The target was a response regulator from Betaproteobacteria.

Target sequence: MAGHRVLLVEDNALNQELATDLLGDVGLQPELAANGAEAVAAVQRKRYDLILMDVQMPVIDGLEATRRVRLLPGYEETPILATTASAFEEDRKRCLEAGMDDFVAKPIDPALLRGALARWLP

Starting binder sequence: MKLVIKKLRRSIFQISEDEYVLEVTFAFGDDRLANPSLITKEEYEALRDGKNVLYEIVRKNAEKGLGNYRESPKGKYKTSEETVEMFLKKKQ

Backbone model:
Amino acid sequence: MAGHRVLLVEDNALNQELATDLLGDVGLQPELAANGAEAVAAVQRKRYDLILMDVQMPVIDGLEATRRVRLLPGYEETPILATTASAFEEDRKRCLEAGMDDFVAKPIDPALLRGALARWLP
Amino acid sequence: MKLVIKKLRRSIFQISEDEYVLEVTFAFGDDRLANPSLITKEEYEALRDGKNVLYEIVRKNAEKGLGNYRESPKGKYKTSEETVEMFLKKKQ
């Protein structure tokens, strides 16, 4: 997994630290975006191999950020994994429709995160 | 039917000369959500030619309220072929 460029989109500083530590355990050093607007700007500056996208964010939420990223050249195929406290049926449909590929429930379980990363990062 | 495009999150099947099905998927843990839908030949050709129209097509279908969502629970994962076959049987 080392050598992959990962964008972590999360507005809560404690959640950023936790996720960064868990990614570090598998050899990844994520770049950070604190909101949807920063995420869209970041993907325009750099190519990422995977995006962890918090769904619940103020102003531009993770669903809207994903829709915008999917319209950018070269991001139609990039794995975008939702991070969310809830995966009710309607939430899953909205994630699919926005262009997300998978999800990791909060609070993030290290084993489930590793499994999701292994599915999307060879 | 015939698989004509296979990508990470989408498969396109040709059903007949002018009929195509797009299947889009979302994973959640070991489960999978799929949404098969009919697309036009023009939409297939645009996707085949690498035009960035996938999410325009997905949004259009969602706005019409025509989701054909199918969940594949843990241990019962259906292939894209099975999902599309089930969708086509319902259309008859």

All structures and binding effects described here were predicted by computation, not measured in a laboratory.

## Trial 1: Positions 59 and 69

Mutating binder Arg59 to His and Tyr69 to Gln was predicted to weaken binding relative to the starting design, which served as the baseline. In the binder's second helix, Arg59 had sat near the like charge of target Arg67, whereas histidine packed against that residue and hydrogen-bonded to the backbone of target Ala98. Tyr69, on the fifth strand, had rested on target Lys93 and Glu97 and hydrogen-bonded to the latter, but glutamine made no lasting contact. Binder Glu71 also lost its salt bridge to target Arg92. These losses probably outweighed the gains, and neither mutation was kept.

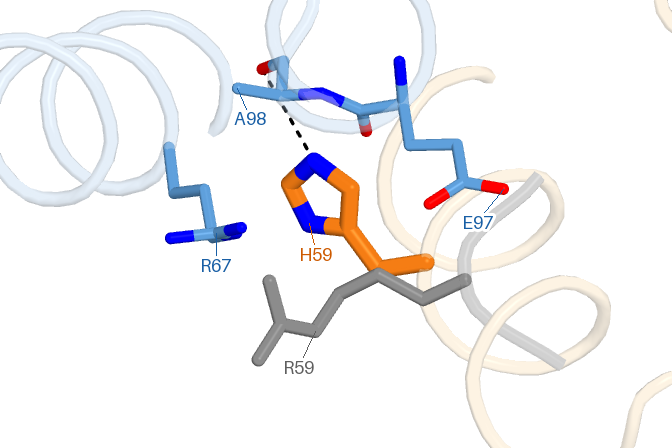
Binder Arg59 to His beside target Arg67, Glu97 and Ala98, with the old side chain gray, the new one orange and target residues blue. Dashes in these pictures mark polar contacts in a single prediction; some don't hold up in repeat predictions, and the text doesn't count them.

## Trial 2: Positions 53, 57, 67 and 79

The binder mutations Val53 to Ile, Ile57 to Leu, Gly67 to Pro and Thr79 to Ser gave a far poorer predicted binder, with no reliable placement on the target. Val53 had only grazed target Glu76, and the others had no steady contact, so the interface offered little explanation. Proline may have strained the loop at 67. The baseline was unchanged.

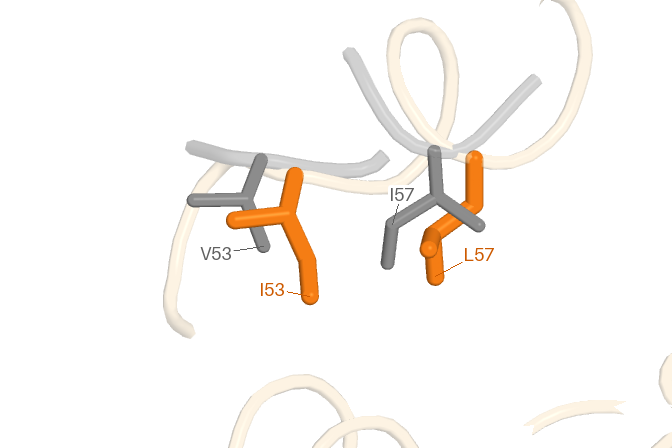
Binder Val53 to Ile and Ile57 to Leu, with no target residue near enough to draw.

## Trial 3: Positions 9, 25, 28 and 52

Changing binder Arg9 to Lys, Thr25 to Trp, Phe28 to Tyr and Asn52 to Met was predicted to destabilize the complex severely, leaving its arrangement uncertain. Arg9 had reached from a loop to form a salt bridge with target Asp101 and a hydrogen bond to the backbone of target Gly99. Lysine retains the charge but has fewer hydrogen-bond donors. Methionine, likewise, could not replace the amide of Asn52, which had bonded to the backbone of target Arg70 and Leu71. Either loss could have contributed, and the set was dropped.

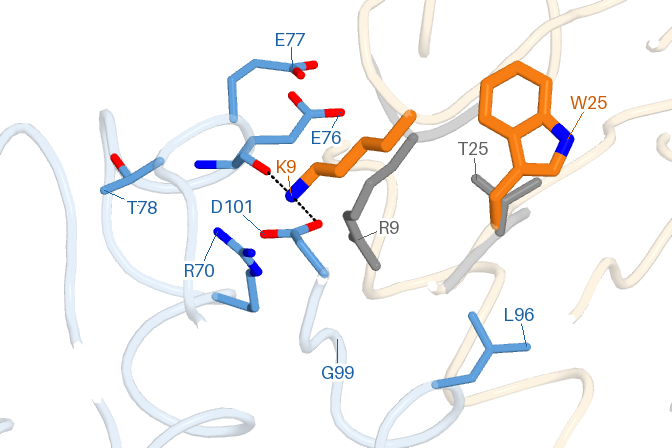
Binder Arg9 to Lys and Thr25 to Trp, with target Arg70, Leu96, Gly99 and Asp101.

## Trial 4: Positions 10, 27, 33 and 54

Binder Arg10 to Tyr, Ala27 to Tyr, Leu33 to Ile and Leu54 to Val were together expected to hurt badly, and no convincing complex emerged. Tyrosine lacks the charge that had paired Arg10 with target Glu77. Ala27, on the third strand, had made backbone hydrogen bonds to target Asp101 and Phe103 while lying against target Asp102. A bulky ring might have disturbed this close strand pairing. The baseline stood.

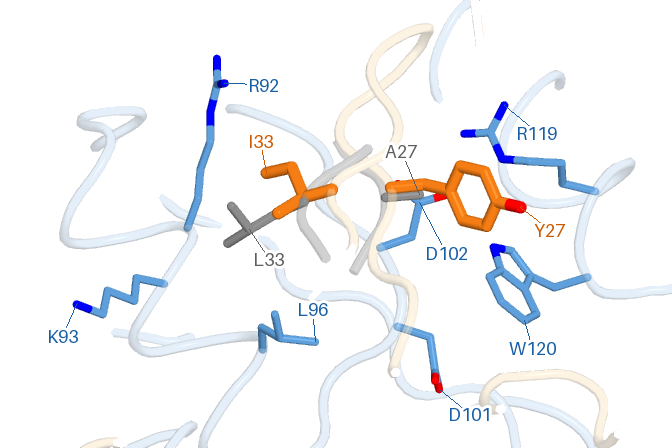
Binder Ala27 to Tyr and Leu33 to Ile, with target Arg92, Lys93, Leu96, Asp101 and Asp102.

## Trial 5: Positions 54 and 71

With Leu54 changed to Met and Glu71 to Lys, the design became a much poorer predicted binder and had no dependable bound position. Binder Leu54 had made no steady contact, but Glu71, on the fifth strand, had formed a salt bridge with target Arg92. Turning that attraction into repulsion was the likelier cause, although it was not tested alone. Both mutations were discarded.

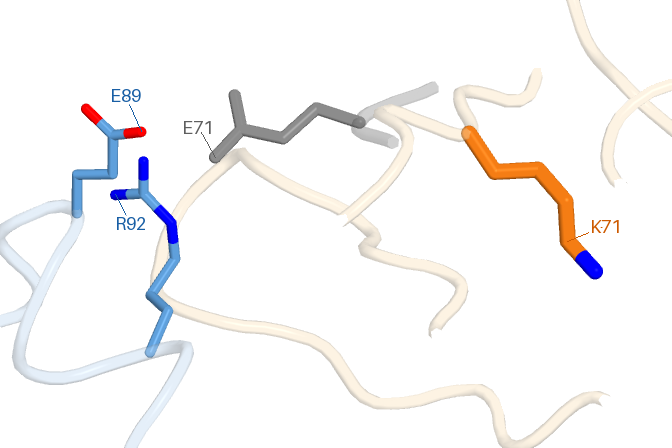
Binder Glu71 to Lys, overlaid on the baseline pose, with target Glu89 and Arg92.

## Trial 6: Positions 7, 33, 35 and 59

Mutating binder Lys7 to Gln, Leu33 to Val, Asn35 to Gln and Arg59 to Lys was predicted to weaken binding greatly, and the docking was unresolved. On the fourth strand, Leu33 and Asn35 had both covered target Leu96, with Leu33 also meeting target Arg92 and Lys93. The shorter valine may have left this helical surface poorly covered, while glutamine at 7 removed a positive charge beside target Glu77. None was retained.

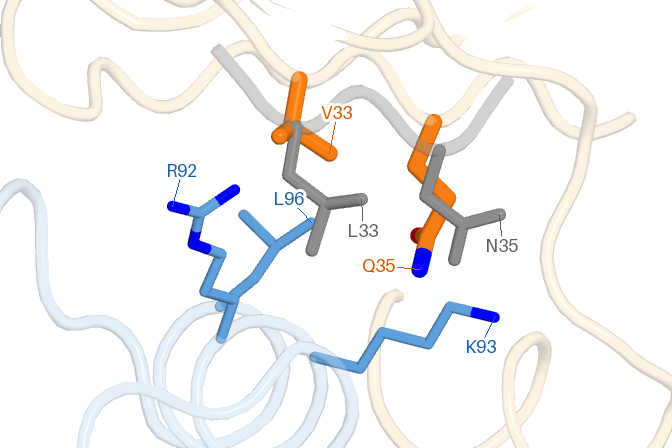
Binder Leu33 to Val and Asn35 to Gln, with target Arg92, Lys93 and Leu96.

## Trial 7: Positions 52 and 69

Binder Asn52 to Val and Tyr69 to His were predicted to destabilize the complex strongly, and no bound geometry could be trusted. Valine has no polar group to offer the target backbone at Arg70 and Leu71. Histidine, like the earlier glutamine, may have been too short to reproduce tyrosine's packing and hydrogen bond at target Glu97. The starting design remained the baseline.

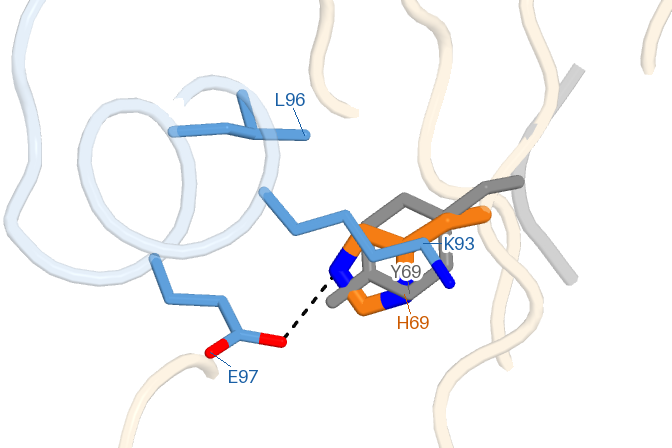
Binder Tyr69 to His, with target Lys93, Leu96 and Glu97.

## Trial 8: Positions 28, 54, 55 and 58

The combination of binder Phe28 to Trp, Leu54 to Asn, Tyr55 to Gln and Val58 to His was expected to hurt considerably, with the binder's placement left in doubt. Phe28 had fitted against target Arg92 and Phe103, where tryptophan may have been too large. In the second helix, Tyr55 had lain on target Arg70 and Gly99, and Val58 on target Glu97. More polar replacements plausibly packed less well there. The set was rejected.

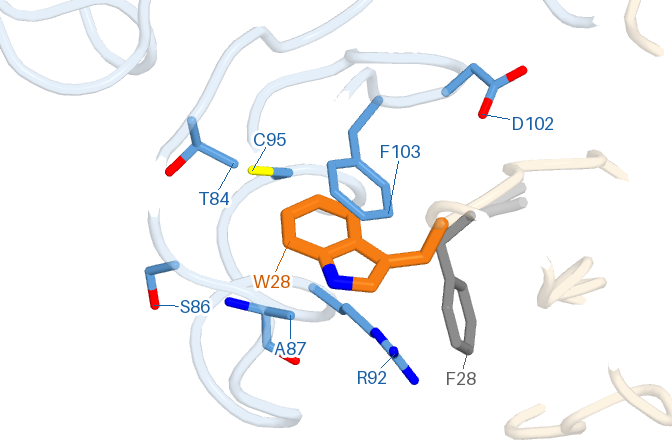
Binder Phe28 to Trp, with target Arg92, Cys95, Asp102 and Phe103.

## Trial 9: Positions 8, 9, 33 and 53

Changing binder Leu8 to His, Arg9 to His, Leu33 to Tyr and Val53 to Lys produced a far poorer predicted binder that found no clear position. Leu8 had leaned on target Trp120, but the more evident chemical loss was at 9, since a short, mostly neutral histidine is an unlikely salt-bridge partner for target Asp101. Tyrosine at 33 might also have crowded the target helix around Leu96. The baseline was kept.

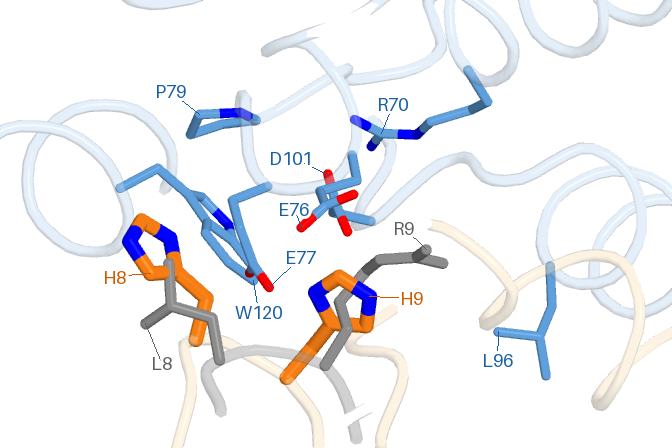
Binder Arg9 to His and Leu8 to His, with target Arg70, Glu76, Asp101 and Trp120.

## Trial 10: Positions 51 and 59

Binder Lys51 to Asn and Arg59 to Leu were predicted to weaken binding sharply, without a credible model of the complex. Lys51 had merely brushed target Glu76, and leucine removed the positive charge next to target Arg67. The contacts did not explain this result, as easing that repulsion might have seemed useful. Neither mutation was carried forward.

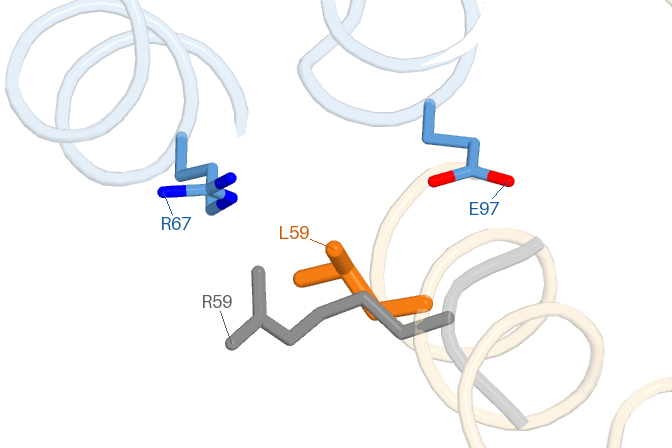
Binder Arg59 to Leu, with target Arg67 and Glu97.

## Trial 11: Positions 28, 54, 55 and 58

Mutating binder Phe28 to Val, Leu54 to Arg, Tyr55 to Trp and Val58 to Lys was expected to hurt greatly, and the binding mode was undefined. Valine offers much less surface to target Arg92 and Phe103 than a phenyl ring. Lysine at 58 could in principle have paired with target Glu97, and tryptophan kept position 55 aromatic, but neither rescued the combination. The baseline held.

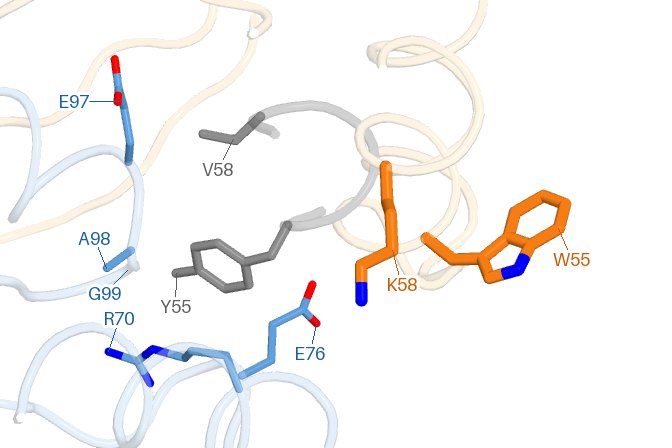
Binder Tyr55 to Trp and Val58 to Lys, overlaid on the baseline pose, with target Arg70, Glu97 and Gly99.

## Trial 12: Positions 35 and 67

Binder Asn35 to Asp and Gly67 to Pro were predicted to destabilize the complex markedly, leaving no reliable pose. Aspartate put a charge where asparagine had touched the hydrophobic target Leu96, a potentially costly place to shed water. Proline may again have distorted the loop at 67. The two effects could not be separated, and both mutations were dropped.

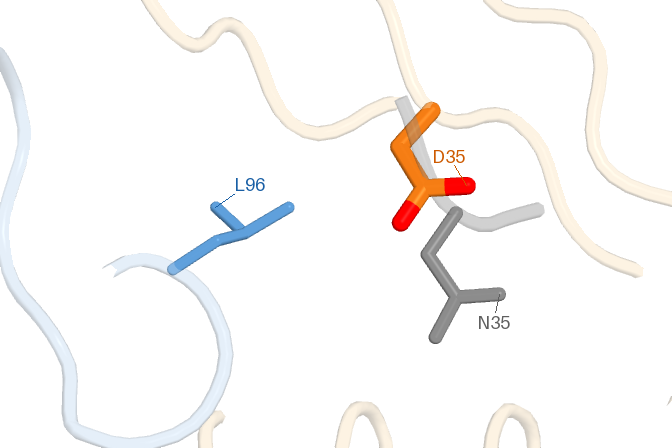
Binder Asn35 to Asp, with target Leu96.

## Trial 13: Positions 29 and 55

Changing Gly29 to Asp and Tyr55 to Asn gave a poorer predicted binder, whose position was also uncertain. Binder Gly29, in a loop, had skimmed target Asp102, Phe103 and Arg119, so aspartate added bulk and charge near both an acid and a base. Asparagine at 55 probably could not cover target Arg70 and Gly99 as the ring had. The starting design stayed as the baseline.

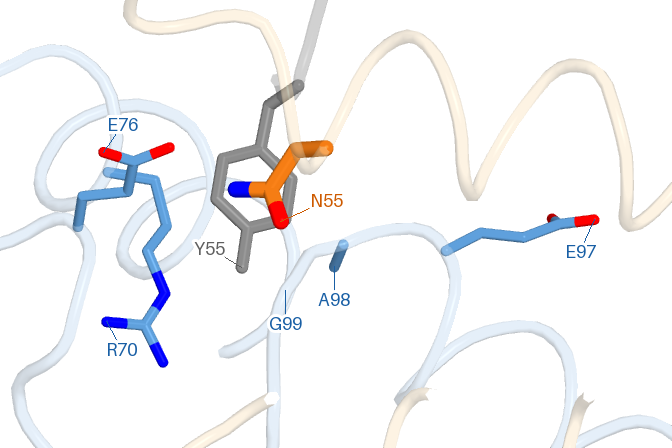
Binder Tyr55 to Asn, with target Arg70, Glu97 and Gly99.

## Trial 14: Positions 27 and 28

Binder Ala27 to Ser and Phe28 to Asn were predicted to weaken binding substantially, and no trustworthy complex was obtained. Serine could in principle preserve the backbone pairing with target Asp101 and Phe103, so suspicion fell mainly on the ring lost from beside target Arg92 and Phe103. With larger and smaller replacements both faring badly, position 28 appeared sensitive to shape, though it never changed alone. The pair was discarded.

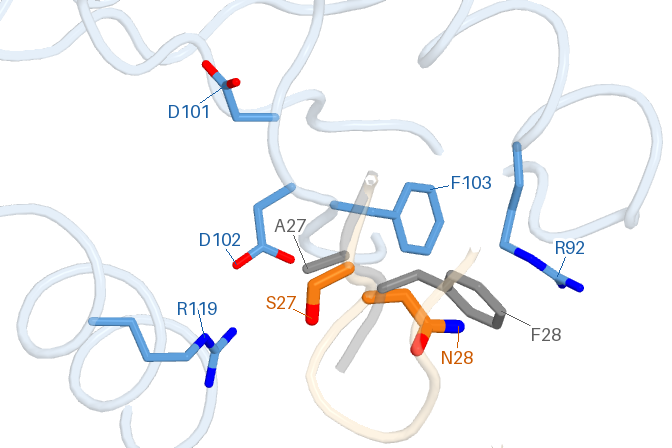
Binder Ala27 to Ser and Phe28 to Asn, with target Arg92, Asp101, Asp102 and Phe103.

## Trial 15: Positions 9, 24, 26 and 71

Together, binder Arg9 to Ile, Val24 to Leu, Phe26 to Leu and Glu71 to Ile made a much poorer predicted binder with no settled orientation. The isoleucines could not form the salt bridges to target Asp101 and Arg92. On the third strand, Val24 had touched target Leu96, and Phe26 had nestled among target Arg92, Cys95, Leu96 and Met100 through Phe103. With the charges removed as well, leucine's own fit could not be judged. The baseline was retained.

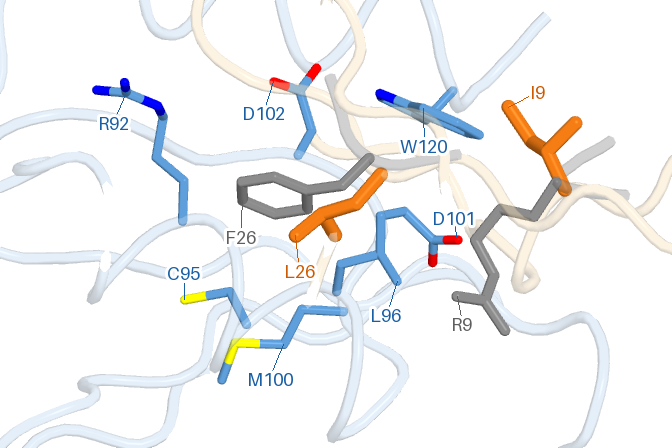
Binder Phe26 to Leu and Arg9 to Ile, overlaid on the baseline pose, with target Cys95, Leu96, Met100 and Asp101.

## Trial 16: Positions 26 and 82

Binder Phe26 to Met and Glu82 to Asp were predicted to stabilize the complex. Methionine kept the packing on target Cys95, Leu96 and Met100 through Phe103, but no longer met target Arg92. Its flexible, unbranched chain may have suited this site better than a rigid ring or a branched leucine. Position 82, in the third helix, had no steady target contact before or after. Binder Leu33 lost its packing on target Lys93 and Leu96, and Glu71 approached the like charge of target Glu89, so the contacts alone did not account for the gain. Both mutations entered the new baseline.

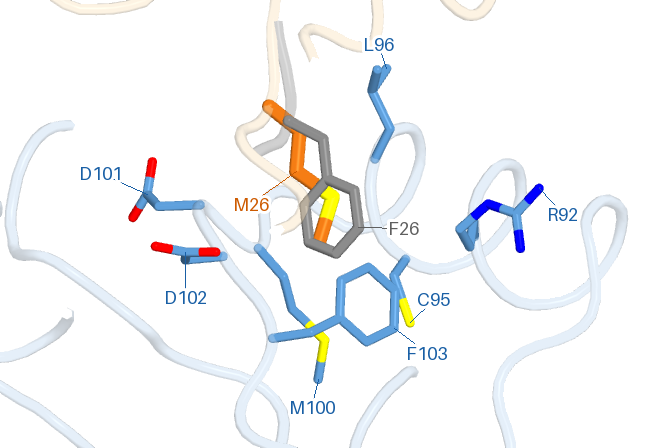
Binder Phe26 to Met, with target Arg92, Cys95, Leu96 and Met100 through Phe103.

## Trial 17: Positions 8, 36, 67 and 70

Mutating binder Leu8 to Arg, Pro36 to Val, Gly67 to Ala and Arg70 to Phe was predicted to strengthen binding greatly over the new baseline. Arg8 packed on target Trp120 as leucine had, possibly adding a cation–π attraction. The other positions made no steady target contact in either form, but valine and phenylalanine both favor strands and may have firmed up the binder's sheet.

Elsewhere, binder Met26 gained packing on target Arg92, and Leu33 returned to target Lys93 and Leu96. Some contacts disappeared, including a salt bridge between binder Arg10 and target Glu76. No single mutation could be credited, and all were kept.

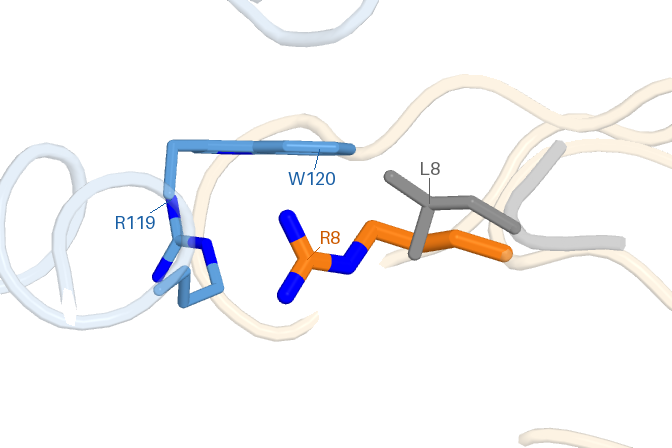
Binder Leu8 to Arg, with target Arg119 and Trp120.

## What the predictions favored

The best design combined the mutations of trials 16 and 17. It was a far better predicted binder than the starting design, with a confidently modelled interface.

Final binder sequence: MKLVIKKRRRSIFQISEDEYVLEVTMAFGDDRLANVSLITKEEYEALRDGKNVLYEIVRKNAEKGLANYFESPKGKYKTSEDTVEMFLKKKQ

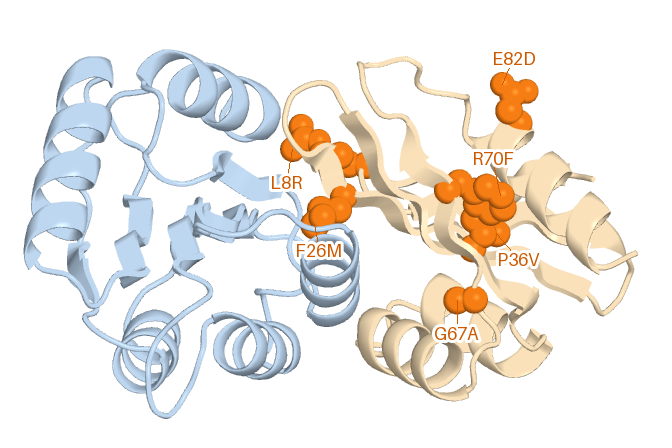
The final complex, with the target pale blue, the binder pale orange and side chains that differ from the start as orange spheres.

The predictions favored a binder strand lying along target Asp101 to Phe103, with flexible, hydrophobic Met26 against target Cys95, Leu96 and Met100, small Ala27 pairing through its backbone, and aromatic Phe28 against target Arg92 and Phe103. Binder Leu33 and neutral Asn35 covered target Leu96. Tyrosines suited the flanks, with binder Tyr55 on target Arg70 and Gly99, and Tyr69 hydrogen-bonded to target Glu97.

Around this core, the favored design matched charges, pairing binder Arg9 with target Asp101, Arg10 with target Glu77, and Glu71 with target Arg92. Binder Arg8 rested on target Trp120, and Asn52 offered an amide to the target backbone.

Because mutations always came in groups, the cautions are inferences. The predictions argued against removing or reversing the paired charges, replacing the rings at binder positions 28, 55 and 69, reshaping Leu33, or putting proline at 67.